# Reading a minibinder's interface with a DUF2383 protein

The starting design is a 65-residue helical minibinder that lays its second helix against the target, a DUF2383 domain-containing protein from Siphonobacter. All structures and outcomes here are model predictions, and none comes from an experiment.

Target sequence: MGTTAPNELRVLVQSLSQLVRAARECQSKYAHLSHEAKMPRLRQRLSRMNVENECLADELHRYTRQYGIQEEEETEVVVASPAMDWDEELDGCESGTVSILNAFESVMEHRCLTAFPELYKTLTKRREYMSENLSWLRNIRTTALA

Starting binder: MSIYELFQKFYQNPEIMELFMMRHGLNPDAFEKMIEELIKTVTDPKEREFFEKFLKKFRRLYLGN

The binder's Glu15 forms a salt bridge with target Arg45 and a hydrogen bond with Trp136, while its Glu18 bonds to the target backbone at Arg41 and Leu42. Binder Leu19 sits in a hydrophobic patch that includes target Trp86, Leu90 and Ile140. Binder Met22 lies between the target's Ala37–Met39 loop and its Leu42 and Trp86.

Each candidate carries replacements in the binder and is compared with the current lead, initially the starting design.

## 1. What does phenylalanine in place of Met22 do?

It is predicted to destabilize the complex greatly. Methionine follows the target's Ala37–Met39 loop and reaches Leu42 and Trp86, whereas the candidate cannot be placed reliably. A rigid ring may fit this space less readily than a flexible chain.

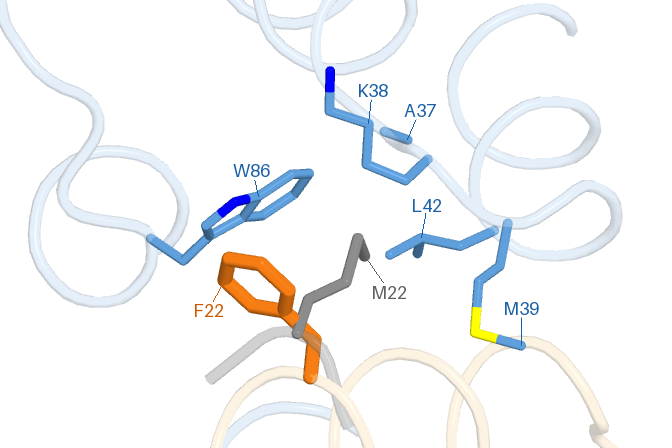
Phenylalanine (new, orange) in place of Met22 (old, gray), with target residues in blue, including Met39, Leu42 and Trp86. These views use one predicted model apiece and draw its polar contacts as dashes; the text goes by what most predictions agree on, which may be fewer bonds.

## 2. How does aspartate in place of Glu15 fare?

The complex is predicted to be more stable, and this candidate becomes the lead. The shorter acid keeps the hydrogen bond to target Trp136 and moves its salt bridge from Arg45 to Arg41. That pairing may be favorable here, though binder Leu19 loses some hydrophobic contact.

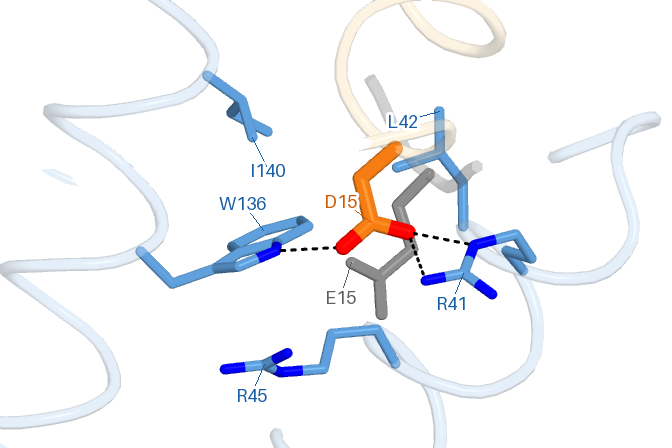
Aspartate in place of Glu15, near target Arg41, Arg45 and Trp136.

## 3. What follows from alanine in place of Met1, aspartate in place of Pro14 and phenylalanine in place of Tyr62?

Together they are predicted to destabilize the complex severely. In the lead, binder Met1 touches target Ala146, binder Pro14 meets target Arg41, and binder Tyr62 rests on target Met39 and Pro40. The candidate has no dependable binding arrangement, and no single replacement can be blamed.

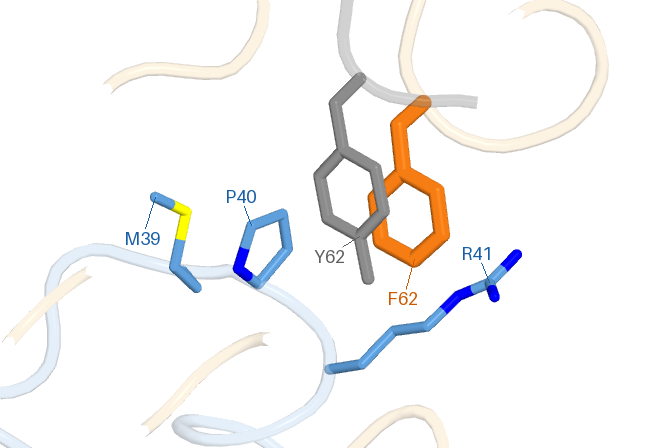
Phenylalanine in place of Tyr62, near target Met39, Pro40 and Arg41.

## 4. What happens with tyrosine in place of Glu18?

A large loss of stability is predicted. Glutamate hydrogen-bonds to the target backbone at Arg41 and Leu42, and with tyrosine the binder's position becomes uncertain. A bulky, neutral ring probably cannot reproduce the carboxylate's hold.

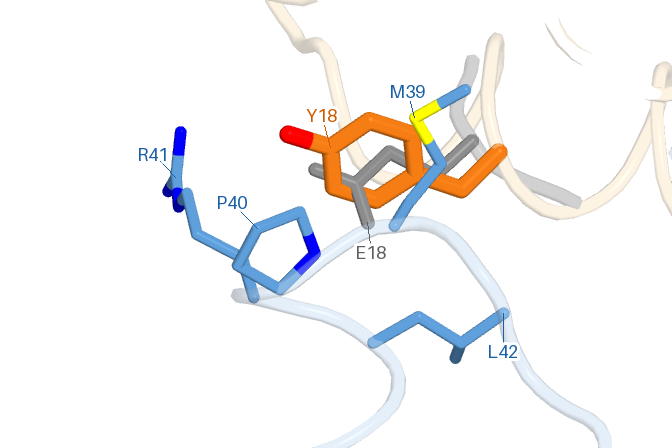
Tyrosine in place of Glu18, near target Met39, Arg41 and Leu42.

## 5. What about valine in place of Met1, alanine in place of Glu18 and tyrosine in place of Met22?

This combination is predicted to destabilize the complex heavily, and its docking is unresolved. Valine shortens the residue touching target Ala146, alanine removes the group that bonds to the target backbone, and tyrosine brings a ring to the Ala37–Met39 loop. Any of these could contribute.

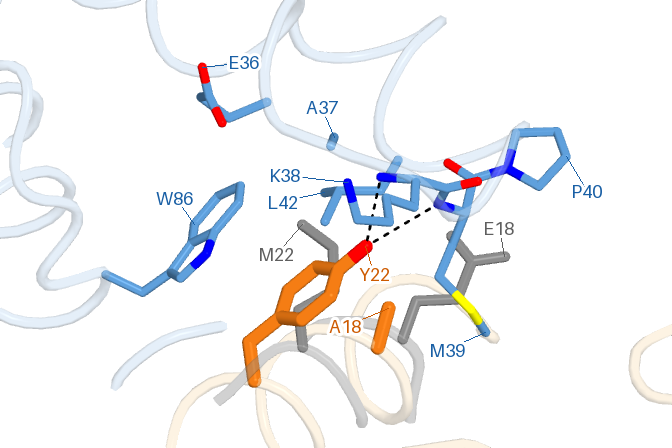
Tyrosine in place of Met22 and alanine in place of Glu18, near target Met39, Leu42 and Trp86.

## 6. How does the complex respond to tryptophan in place of Asp15?

Its predicted stability falls sharply. Aspartate pairs with target Arg41 and bonds to Trp136, while the candidate yields no trustworthy arrangement. Tryptophan removes the charge and may also be too large for the site.

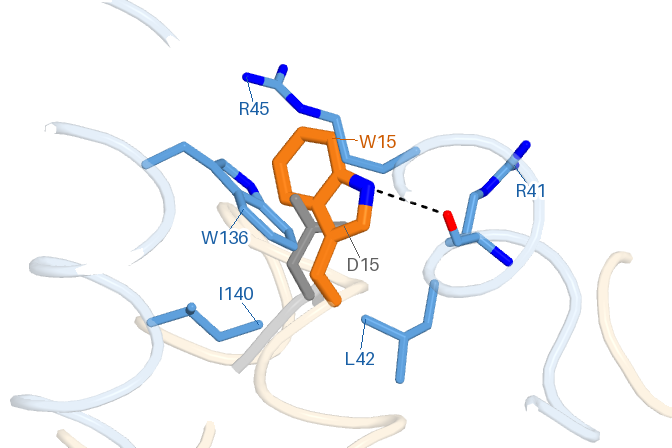
Tryptophan in place of Asp15, near target Arg41, Arg45 and Trp136.

## 7. What is the effect of glutamate in place of Met22?

It is predicted to stabilize the complex, so it joins Asp15 in a new lead. Glutamate keeps methionine's contacts, including target Leu42 and Trp86, and adds hydrogen bonds to the backbone of Lys38 and Met39. Loops often leave backbone NH groups exposed, and a carboxylate can likely accept bonds from them as methionine's sulfur scarcely can.

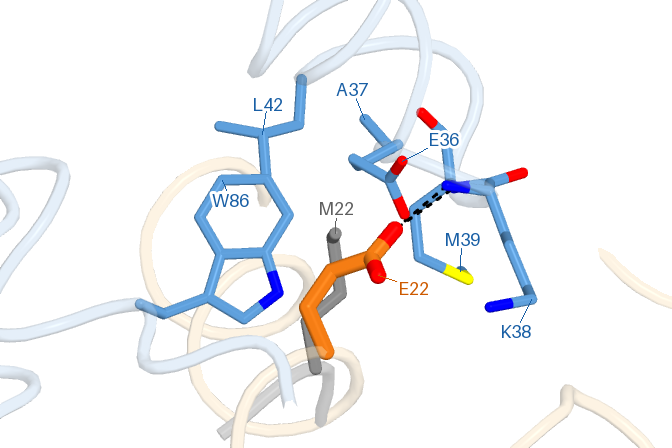
Glutamate in place of Met22, near target Lys38, Met39 and Trp86.

## 8. Does tyrosine in place of Phe20 matter?

Predicted stability is essentially unchanged, and the lead keeps phenylalanine. Neither ring makes lasting contact with the target, so the added hydroxyl apparently has nothing there to engage.

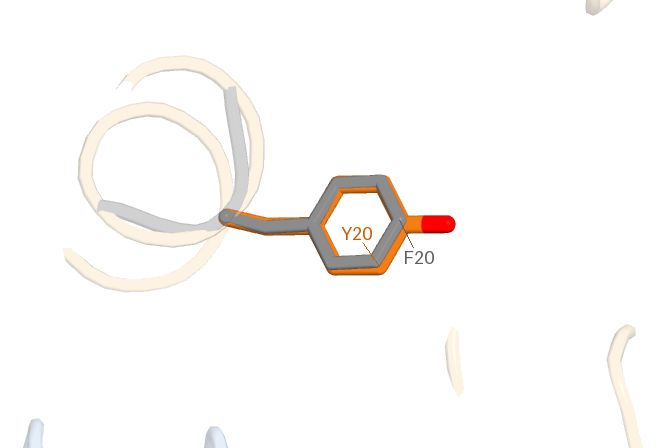
Tyrosine in place of Phe20, with no target residue close enough to be drawn.

## 9. What comes of leucine in place of Pro14?

The complex is predicted to be about as stable as before, and proline stays. Both side chains lean on target Arg41, suggesting that either nonpolar group will serve. Binder Lys9 loses contact with target Thr143 at no evident net cost.

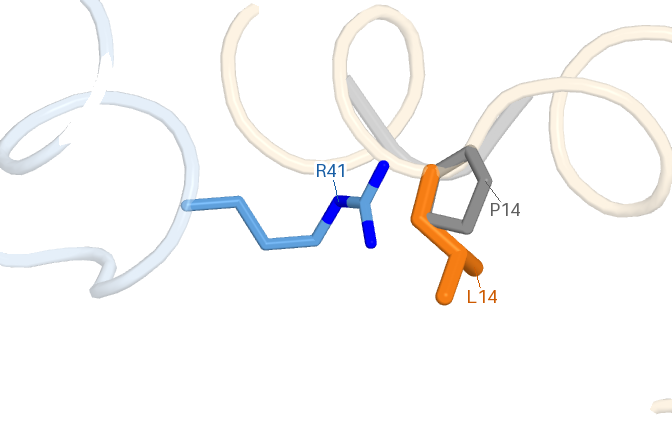
Leucine in place of Pro14, beside target Arg41.

## 10. How do tryptophan in place of Asp15, tyrosine in place of Glu22 and leucine in place of Pro28 combine?

They are predicted to destabilize the complex greatly. Binder Trp15 meets target Leu42, Trp136 and Ile140 but lacks aspartate's salt bridge and hydrogen bond. Tyr22 retains the bonds to the target loop, and binder Leu28 settles against target Met39 as binder Tyr62 leaves it. Tryptophan is a suspect, given candidate 6, but the effects cannot be separated.

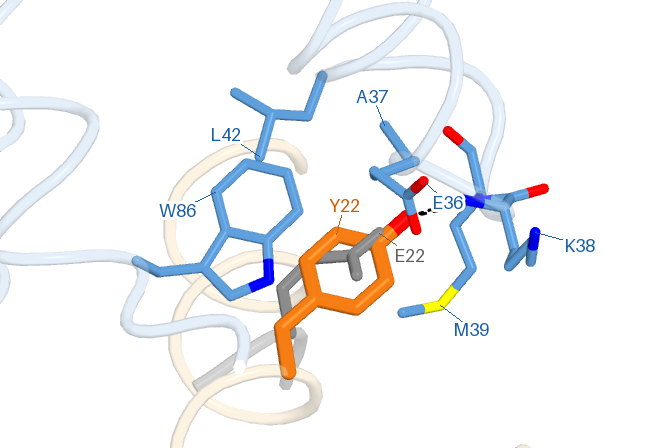
Tyrosine in place of Glu22, near target Lys38, Met39 and Trp86.

## 11. What does tyrosine in place of Asp15 bring?

No appreciable change in stability is predicted, so aspartate remains. Tyrosine gives up the salt bridge and hydrogen bond but lies against target Arg41, Leu42, Arg45 and Trp136. An aromatic face beside arginines may make up the difference, so charge is not indispensable here.

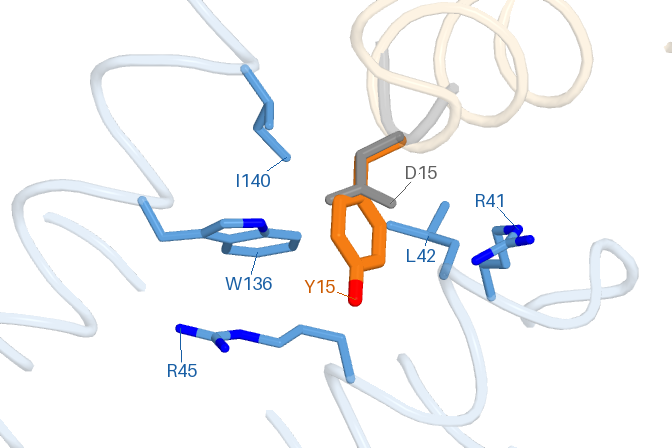
Tyrosine in place of Asp15, near target Arg41, Leu42, Arg45 and Trp136.

## 12. What happens with asparagine in place of Glu18?

The prediction is a much less stable complex. Asparagine touches only target Met39, and the backbone bonds at Arg41 and Leu42 disappear. Binder Pro14 and Tyr62 also lose their target contacts. Shorter and uncharged, asparagine seems unable to anchor this region.

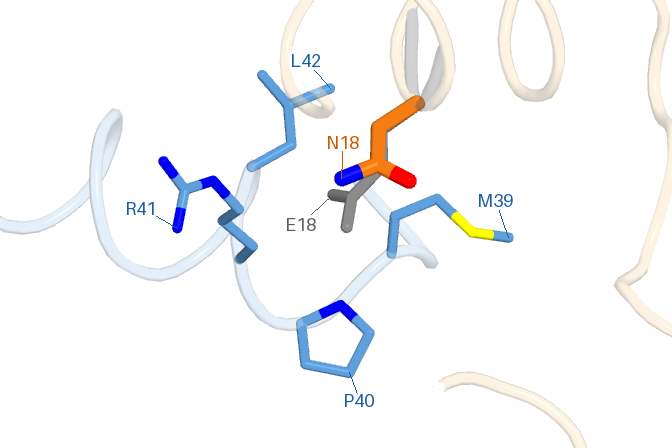
Asparagine in place of Glu18, near target Met39, Arg41 and Leu42.

## 13. How does methionine in place of Asp15 compare?

It is predicted to destabilize the complex. Methionine touches the same target residues as tyrosine does, Arg41, Leu42, Arg45 and Trp136, and likewise loses aspartate's polar bonds. With neither an acid nor a ring, it probably offers the arginines too little.

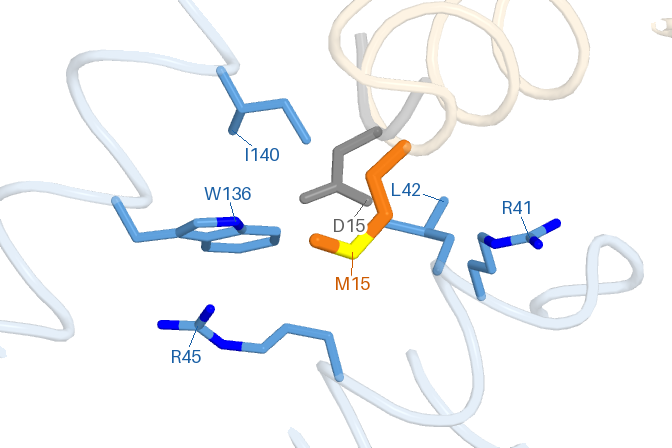
Methionine in place of Asp15, near target Arg41, Arg45 and Trp136.

## 14. What does glutamine in place of Glu22 change?

Predicted stability goes down. Glutamine still bonds to the backbone of target Lys38 and Met39 but fits less closely against them, and binder Leu19 loses target Trp86. Since the two side chains are nearly the same size, glutamate's charge probably strengthens its hold on the loop.

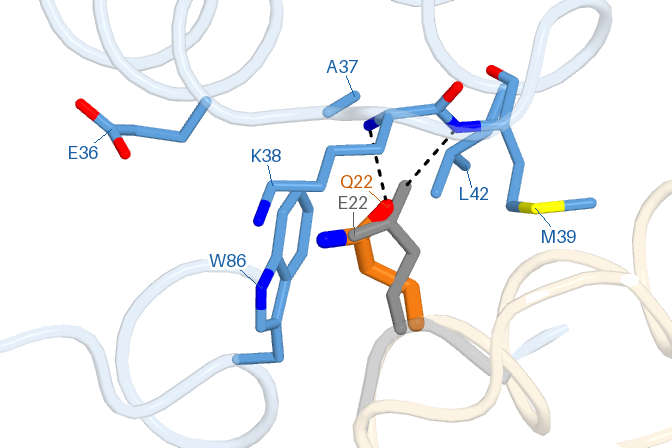
Glutamine in place of Glu22, near target Lys38, Met39 and Trp86.

## 15. What is the result of phenylalanine in place of Leu19?

The candidate is roughly level with the current lead in predicted stability, and leucine is retained. Phenylalanine keeps target Trp86, Leu90 and Ile140 but loses Ala144. The patch seems to accommodate a larger hydrophobic group without rewarding it.

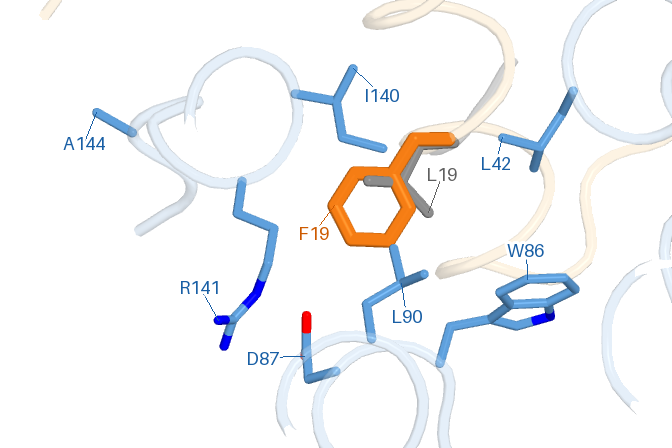
Phenylalanine in place of Leu19, near target Trp86, Leu90, Ile140 and Ala144.

## 16. What about aspartate in place of Glu18, glutamine in place of Glu22 and tryptophan in place of Tyr62?

The set is predicted to destabilize the complex severely. Binder Asp18 pairs with target Arg41 but loses the backbone bonds, and binder Asp15 switches to target Arg45. Gln22 again fits the loop loosely, while binder Trp62 moves from target Met39 and Pro40 to Arg41. Glutamine alone costs less, so the other replacements probably add to the loss.

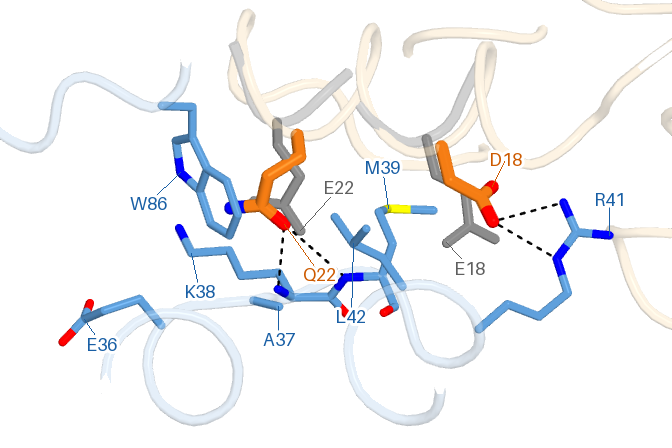
Glutamine in place of Glu22 and aspartate in place of Glu18, near target Lys38, Met39 and Arg41.

## 17. How does isoleucine in place of Glu22 fare?

A steep drop in stability is predicted. Isoleucine touches only target Met39 and Trp86, and its side chain cannot hydrogen-bond to the loop. Binder Leu19 also loses Trp86. Methionine is nonpolar too yet reaches further along the loop, so isoleucine's short, branched shape may be part of the problem.

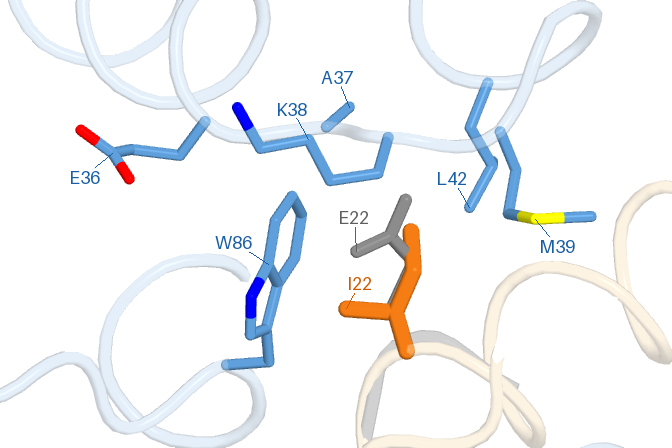
Isoleucine in place of Glu22, near target Met39 and Trp86.

## 18. What follows from methionine in place of Phe10, glutamate in place of Asp15 and tyrosine in place of Phe20?

Together they are predicted to stabilize the complex, and all are carried forward. Binder Glu15 pairs with target Arg45 and bonds to Trp136. Binder Met10 makes no lasting target contact, and Tyr20 only grazes target Ala144. Binder Leu19 gains target Leu42 and Leu145, while binder Ile16 loses target Ile140. Earlier, aspartate outperforms glutamate and Tyr20 alone changes little, so the contacts do not clearly explain the gain.

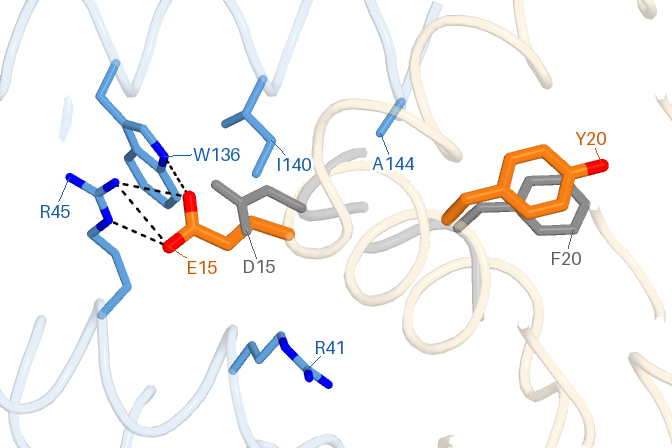
Glutamate in place of Asp15 and tyrosine in place of Phe20, near target Arg41, Arg45, Trp136 and Ala144.

## The resulting design

Candidate 18 is the best overall, with a confidently modelled interface and far greater predicted stability than the start. It differs from the start at Met10, Tyr20 and Glu22, since position 15 has returned to glutamate.

Final binder: MSIYELFQKMYQNPEIMELYMERHGLNPDAFEKMIEELIKTVTDPKEREFFEKFLKKFRRLYLGN

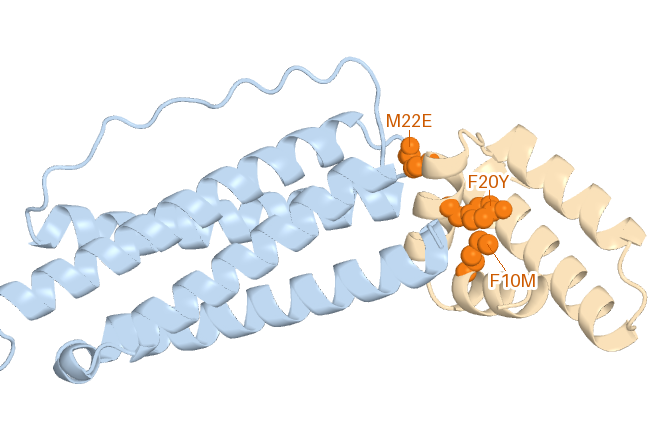
The whole final complex, with the target pale blue, the binder pale orange and the side chains that differ from the start as orange spheres.

## What this target wants from a binder

The predictions favor glutamate at binder positions 18 and 22, where it reaches the target backbone at Arg41 and Leu42, and at Lys38 and Met39, respectively. Shorter side chains and aromatic rings fare poorly at both, though some appear only in combinations. At 22, methionine and even glutamine fall short.

At binder position 15, the predictions favor an acid facing target Arg41, Arg45 and Trp136, with the better length apparently depending on the rest of the design. Tyrosine is tolerated, while methionine and especially tryptophan are best avoided. Position 19 suits leucine or phenylalanine against target Trp86, Leu90 and Ile140.

Around this core, the final model keeps binder Arg23 paired with target Asp87, binder Ile16 against target Thr143 and Ala144, and binder Tyr62 on target Met39 and Pro40, though none is tested alone. Binder positions 14 and 20 accept the modest changes tried with little predicted effect.